The target is a thioesterase domain-containing protein from Veillonella montpellierensis.

Target sequence: MNLLEGLDIQYARLEDDAFESCMKLGSFHAQPFGYLNGGATLAFAEIVGGMMSTAYLEQHRPDEKLMAVGQTVTAQHVNPKQSTGYLYAYGELIKHGKRTHVWSIRMVDENDQLISYITAVNAIIPRKG

Starting minibinder: MTEKRFKFLVFMHEDLLKRAEKYAEKGDYEKARIYAEQAEEVLDVIEGYLNGDDKDEVDVKIL

Every structure here, and every effect on binding, comes from computation rather than experiment.

We begin with F8→I. F8, in the binder's first helix, rests against target Y11, E20, S21, C22 and Y88. True or false: this edit weakens predicted binding? True. The variant cannot be placed reliably on the target, so the starting design remains the parent sequence. Isoleucine is greasy too, but it probably cannot cover the surface that a flat ring spans.

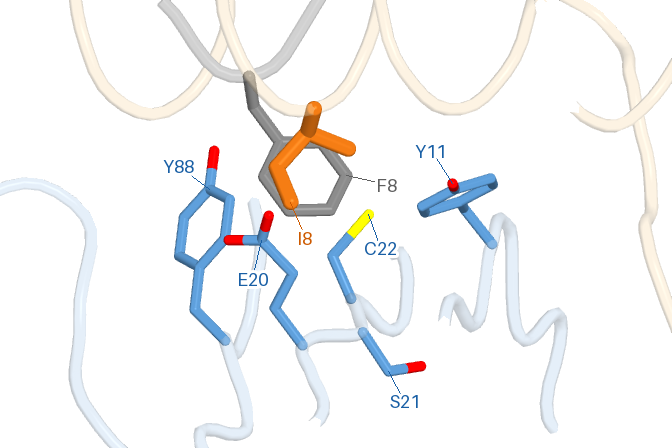
F8→I beside target Y11, E20, S21, C22 and Y88, with the old side chain gray, the new one orange and target residues blue. Each close-up shows one of several predicted models, with close polar atoms joined by dashes; a bond that most other predictions lack is treated as absent in the text.

One helical turn earlier, binder K4 lies along target Y88, Y90 and E110, hydrogen-bonds to Y90 and forms a salt bridge with D112. Is predicted binding better after K4→Y, or not? It is worse, and no clear bound position emerges. Tyrosine can donate a hydrogen bond, but it lacks the positive charge that presumably suits this acidic corner of the target.

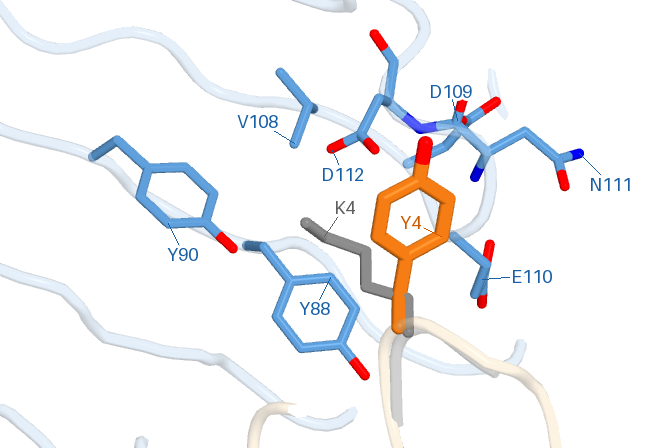
K4→Y, overlaid on the parent pose, near target Y88, Y90, E110 and D112.

Return to binder F8, whose ring reaches from target Y11 to Y88. What would you expect from F8→N? Expect weaker binding, with an uncertain placement. Asparagine is small and polar where isoleucine was branched and nonpolar. Since neither substitutes well, the broad aromatic face is probably what matters.

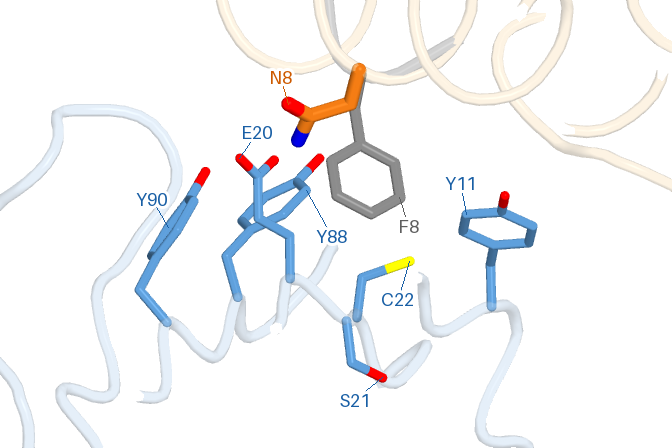
F8→N, overlaid on the parent pose, near target Y11, E20, C22 and Y88.

Helix residue R5 of the binder leans on target Y86 and hydrogen-bonds to it, while L63, at the tip of the binder's tail, touches target M51. Would R5→Y + L63→V lose grip? Yes, the predicted grip loosens, and the binder's position becomes doubtful. Tyrosine gives up arginine's charge and flexibility, and valine has less reach than leucine. Either could be responsible.

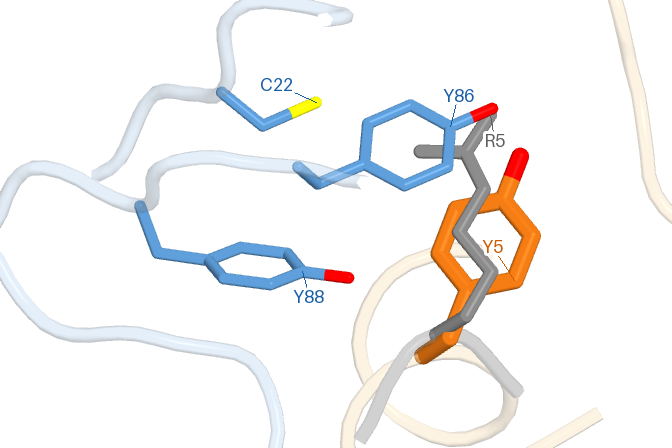
R5→Y near target C22, Y86 and Y88.

The next round is R5→Y + I62→A, again replacing the arginine that meets target Y86, along with a tail residue that nestles against target I9, A12 and M51. How does the modelled interaction change? It is diminished, with no dependable binding arrangement. Alanine removes most of a hydrophobic side chain. R5→Y is common to both of these pairs, which makes it a suspect without isolating it.

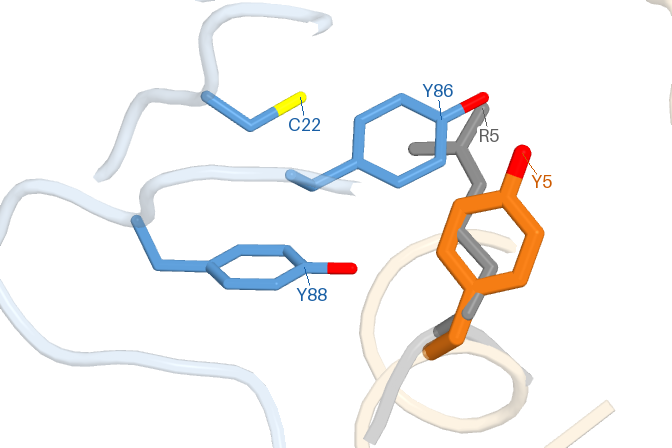
R5→Y, overlaid on the parent pose, near target C22, Y86 and Y88.

D56, in a binder loop, only grazes target Y86. True or false: D56→L makes a weaker binder in the model? True, and the complex is no longer well defined. So faint a contact hardly explains this. Aspartate often steadies loops by hydrogen-bonding to nearby backbone, which leucine's side chain cannot do.

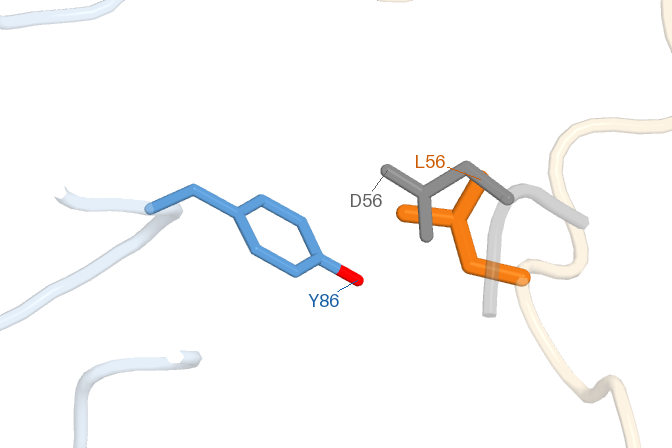
D56→L, overlaid on the parent pose, near target Y86.

Further along the binder's helix, D15 hydrogen-bonds to target Y11 and lies against Y11 and R13. Is computed binding better after R5→S + D15→N, which also replaces the arginine at target Y86? No, it is worse, and the placement is unreliable. Serine is probably too short to stand in for arginine, and asparagine keeps aspartate's shape without its charge. We cannot separate their effects.

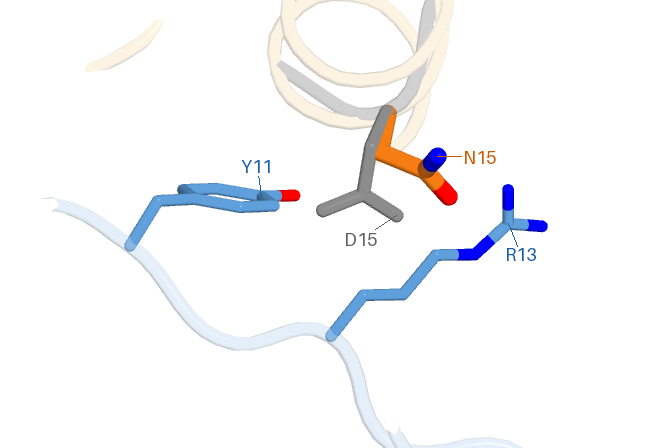
D15→N, overlaid on the parent pose, near target Y11 and R13.

Binder I62 covers target I9, A12 and M51, and its neighbor L63 also meets M51. What would you expect from I62→A + L63→A? Weaker binding is predicted, with no settled position on the target. Trimming both side chains to methyl groups likely leaves the tail too little nonpolar surface to hold this hydrophobic patch.

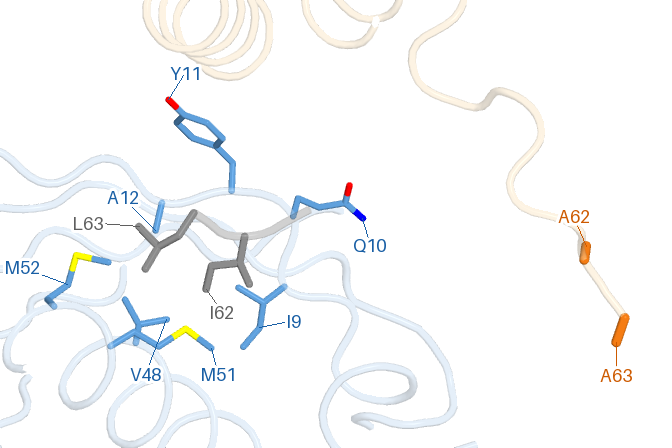
I62→A + L63→A, overlaid on the parent pose, near target I9, Y11, A12 and M51.

The binder's helix also presents F11 to target R13 and E20. Would F11→W + L63→P, which also changes the tail's contact with target M51, lose grip? Yes, the modelled grip loosens, and the fit cannot be pinned down. Tryptophan may crowd the site, while proline restricts the tail's backbone. This round does not tell us which matters.

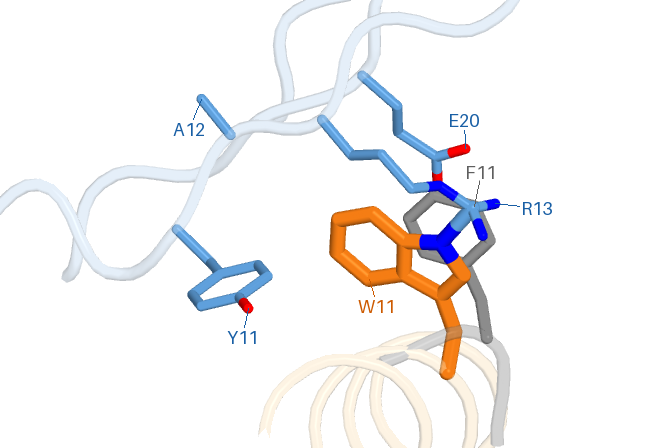
F11→W near target Y11, A12, R13 and E20.

Binder K4 forms a salt bridge with target D112, and binder loop residue E57 forms one with target K24. What does K4→L + E57→K do to the predicted interaction? It diminishes it, leaving the bound arrangement uncertain. Leucine removes one charge, and the new lysine would face another lysine. Both are plausible costs, though neither is tested alone.

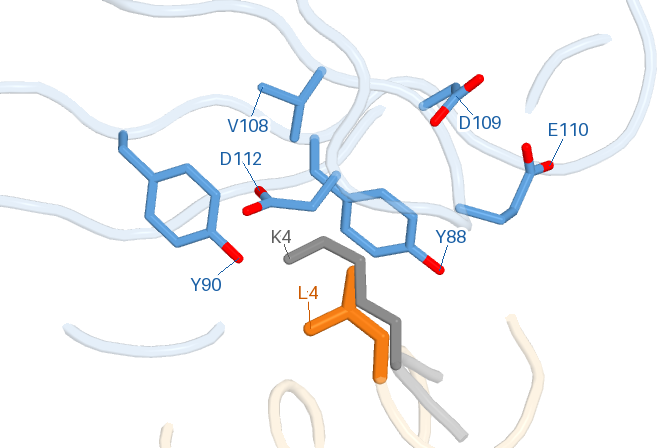
K4→L near target Y88, Y90, E110 and D112.

Now take D15→T, replacing the binder aspartate that hydrogen-bonds to target Y11 and touches R13. True or false: predicted binding weakens? False, it strengthens, and this variant becomes the parent sequence. T15 hydrogen-bonds to the backbone of target A12, while binder F11 loses contact with target E20. A short hydroxyl side chain seems well suited to the exposed backbone of this target strand.

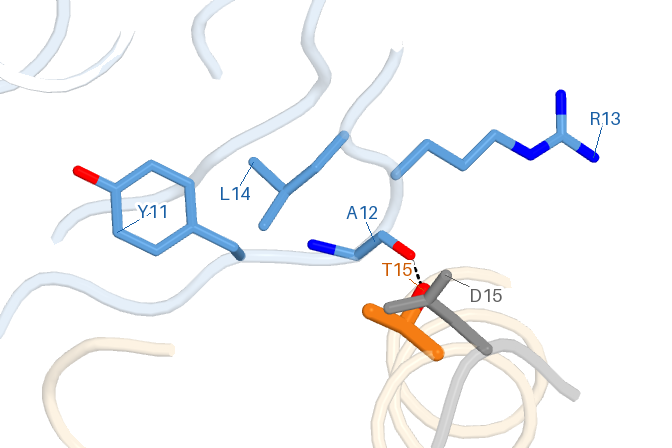
D15→T near target Y11, A12, R13 and L14.

In the new parent sequence, binder F11 sits against target A12 and R13. Is computed binding better after F11→V, or not? Far better, and the edit is carried forward. Valine keeps both contacts, and elsewhere binder M12 now meets target A12 and binder K4 settles against target D112. A smaller side chain may let the whole helix seat more closely, which would also fit the earlier result for the pair containing tryptophan.

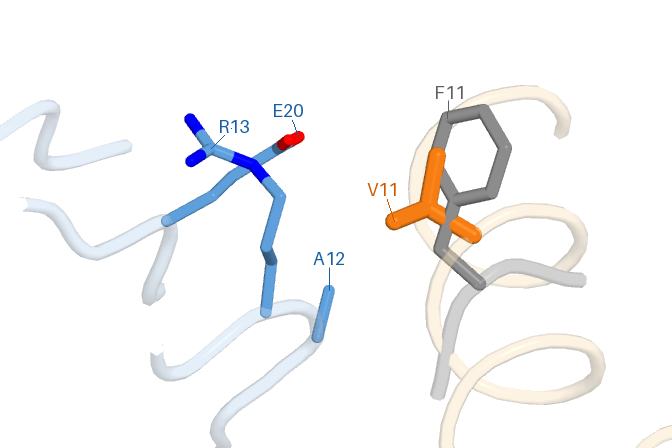
F11→V near target A12, R13 and E20.

Binder D56 now rests against target Y86. What would you expect from D56→N? Expect much weaker binding. The binder shifts, N56 only brushes Y86, and binder K4 sits less snugly against target D112. Asparagine is nearly the same shape as aspartate, and leucine also fared worse, so the negative charge may help organize this loop. The contacts reveal no charged partner on the target.

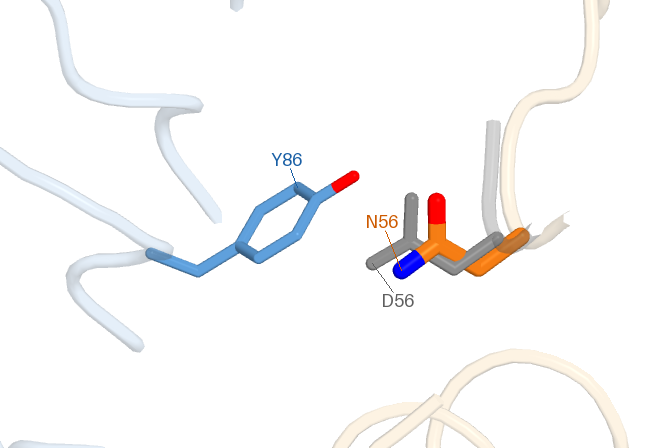
D56→N near target Y86.

Binder K4 still engages target Y88, Y90, E110 and D112, while binder R5 now hydrogen-bonds to both target Q10 and Y86. Would K4→Y + R5→W lose grip? Yes, the predicted grip loosens greatly, and no trustworthy placement remains. Two flexible, positive side chains become bulky rings, probably disrupting this polar network. K4→Y was unfavorable alone, so tryptophan's share is unknown.

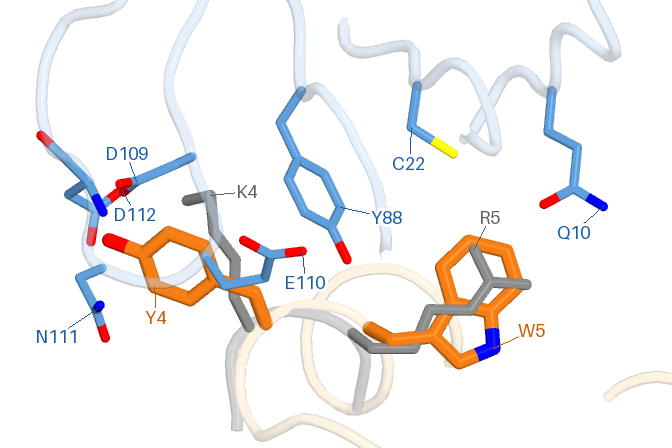
K4→Y + R5→W, overlaid on the parent pose, near target Q10, Y88, E110 and D112.

How does R5→L alone, replacing the binder arginine that links target Q10 and Y86, alter the modelled interaction? It diminishes it sharply. Leucine still lies against Y86, but the hydrogen bonds are gone, and binder K4 is again less snug against target D112. With the position finally isolated, nonpolar contact looks insufficient: arginine's long reach and hydrogen-bonding tip appear to matter.

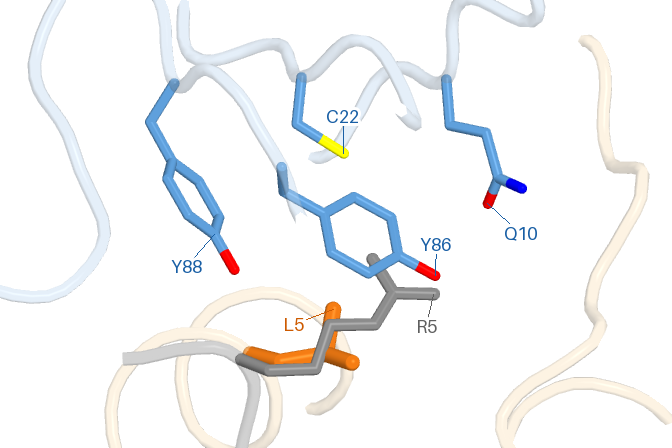
R5→L near target Q10, C22, Y86 and Y88.

V58, in the binder's tail, hydrogen-bonds through its backbone to target Q10. True or false: V58→W lowers predicted affinity? True, and by a lot. W58 makes only glancing contact with Q10, and the hydrogen bond disappears. Any residue has a backbone, but a large ring probably keeps this one from lying where it can bond.

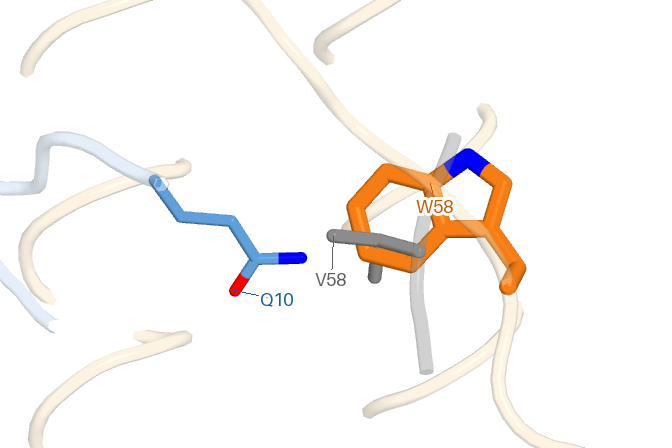
V58→W near target Q10.

Binder F8 now spans target Q10, Y11, A12, E20, S21, C22 and Y88, whereas binder I62 has no consistent partner. Is computed binding better after F8→I + I62→L? No, it is far worse, and the binder's position is unresolved. Losing the ring is the likelier cause, since F8→I was unfavorable alone, although I62→L may contribute.

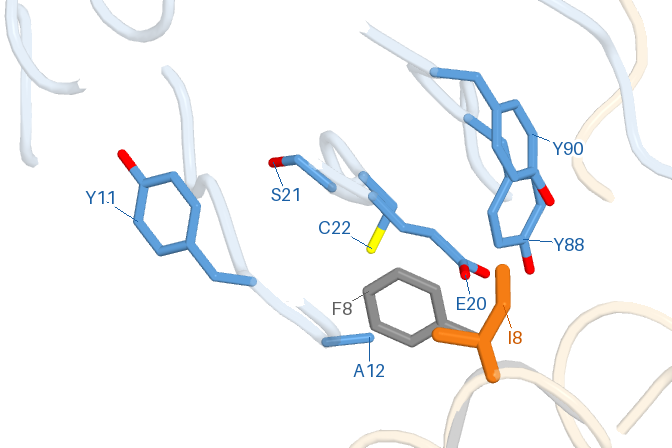
F8→I, overlaid on the parent pose, near target Y11, A12, E20, C22 and Y88.

Binder E57 touches target K24 and forms a salt bridge with it, and binder L63 currently lies against target L14. What would you expect from E57→D + L63→P? Expect stronger binding, and the pair joins the parent sequence. D57 keeps the salt bridge and adds a hydrogen bond to target Q10, though it approaches the like charge of target D8. P63 rests on target Y11 and M51.

Between them, binder K61 gains a salt bridge with target D8 and a backbone-to-backbone hydrogen bond with target Y11, and binder I62 meets target A12. Binder K4 loses some close contact with target D112. A shorter acid and a more rigid tip may together align the tail along the target strand. Neither edit can take the credit alone, especially as L63→P also appeared in an unfavorable pair.

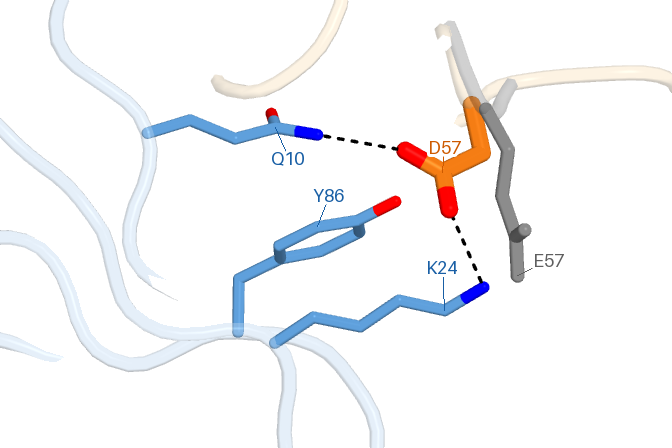
E57→D near target Q10, K24 and Y86.

V60, in the same binder tail, just skims target Q10. Would V60→L lose grip? Yes, the predicted grip loosens considerably. L60 finds no lasting partner, binder K61 loses its bonds to target D8 and Y11, and binder I62 leaves target Y11. Binder V11 gains contact with target R13 and the backbone of binder D56 bonds to target Y86, evidently without compensating. Valine favors extended backbones, so it may hold its neighbors in line.

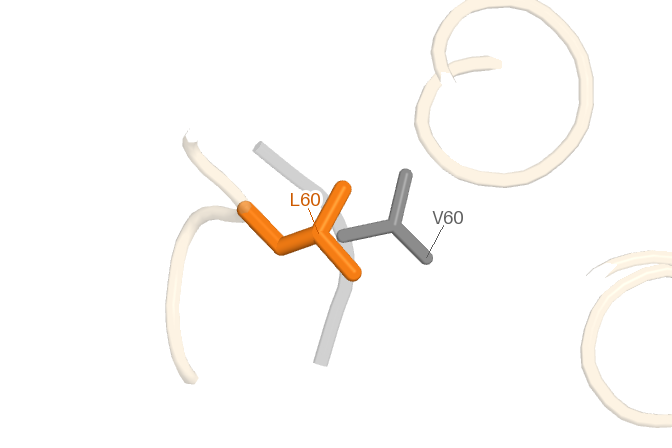
V60→L, with no target residue close enough to be drawn.

The best design overall carries F11→V + D15→T + E57→D + L63→P. It is predicted to bind far better than the start, with a confidently modelled interface.

Final sequence: MTEKRFKFLVVMHETLLKRAEKYAEKGDYEKARIYAEQAEEVLDVIEGYLNGDDKDDVDVKIP

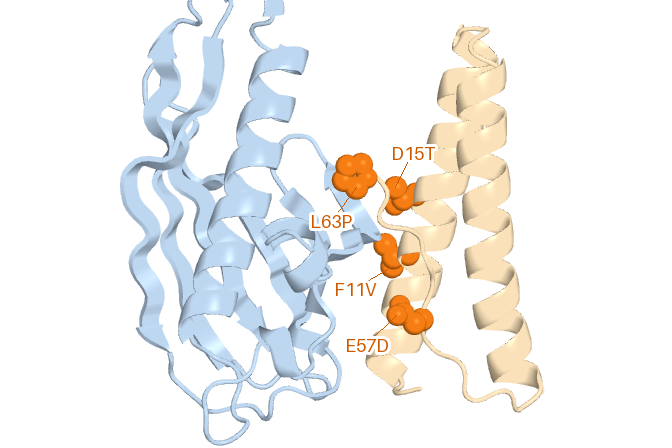
The final complex, with the target pale blue, the binder pale orange and side chains that differ from the start as orange spheres.

So what does this target want? On the binder's helix, the predictions favor lysine at position 4 for target Y90 and D112, arginine at 5 for target Q10 and Y86, and phenylalanine at 8 across the target's strands. Beside target A12, they favor compact side chains: valine at binder position 11 and threonine, with its backbone-seeking hydroxyl, at 15.

In the binder's tail, they favor aspartate at 56, an acid at 57 facing target K24, and valines at 58 and 60, which seem to position the backbone. Binder K61 pairs with target D8, while I62 and P63 supply nonpolar contact around target Y11, A12 and M51. The predictions argue against stripping the charges at binder positions 4, 5 and 56, giving up the ring at 8, enlarging the tail's valines or trimming both terminal residues to alanine, and they caution against assuming that a lightly touching residue is free to change.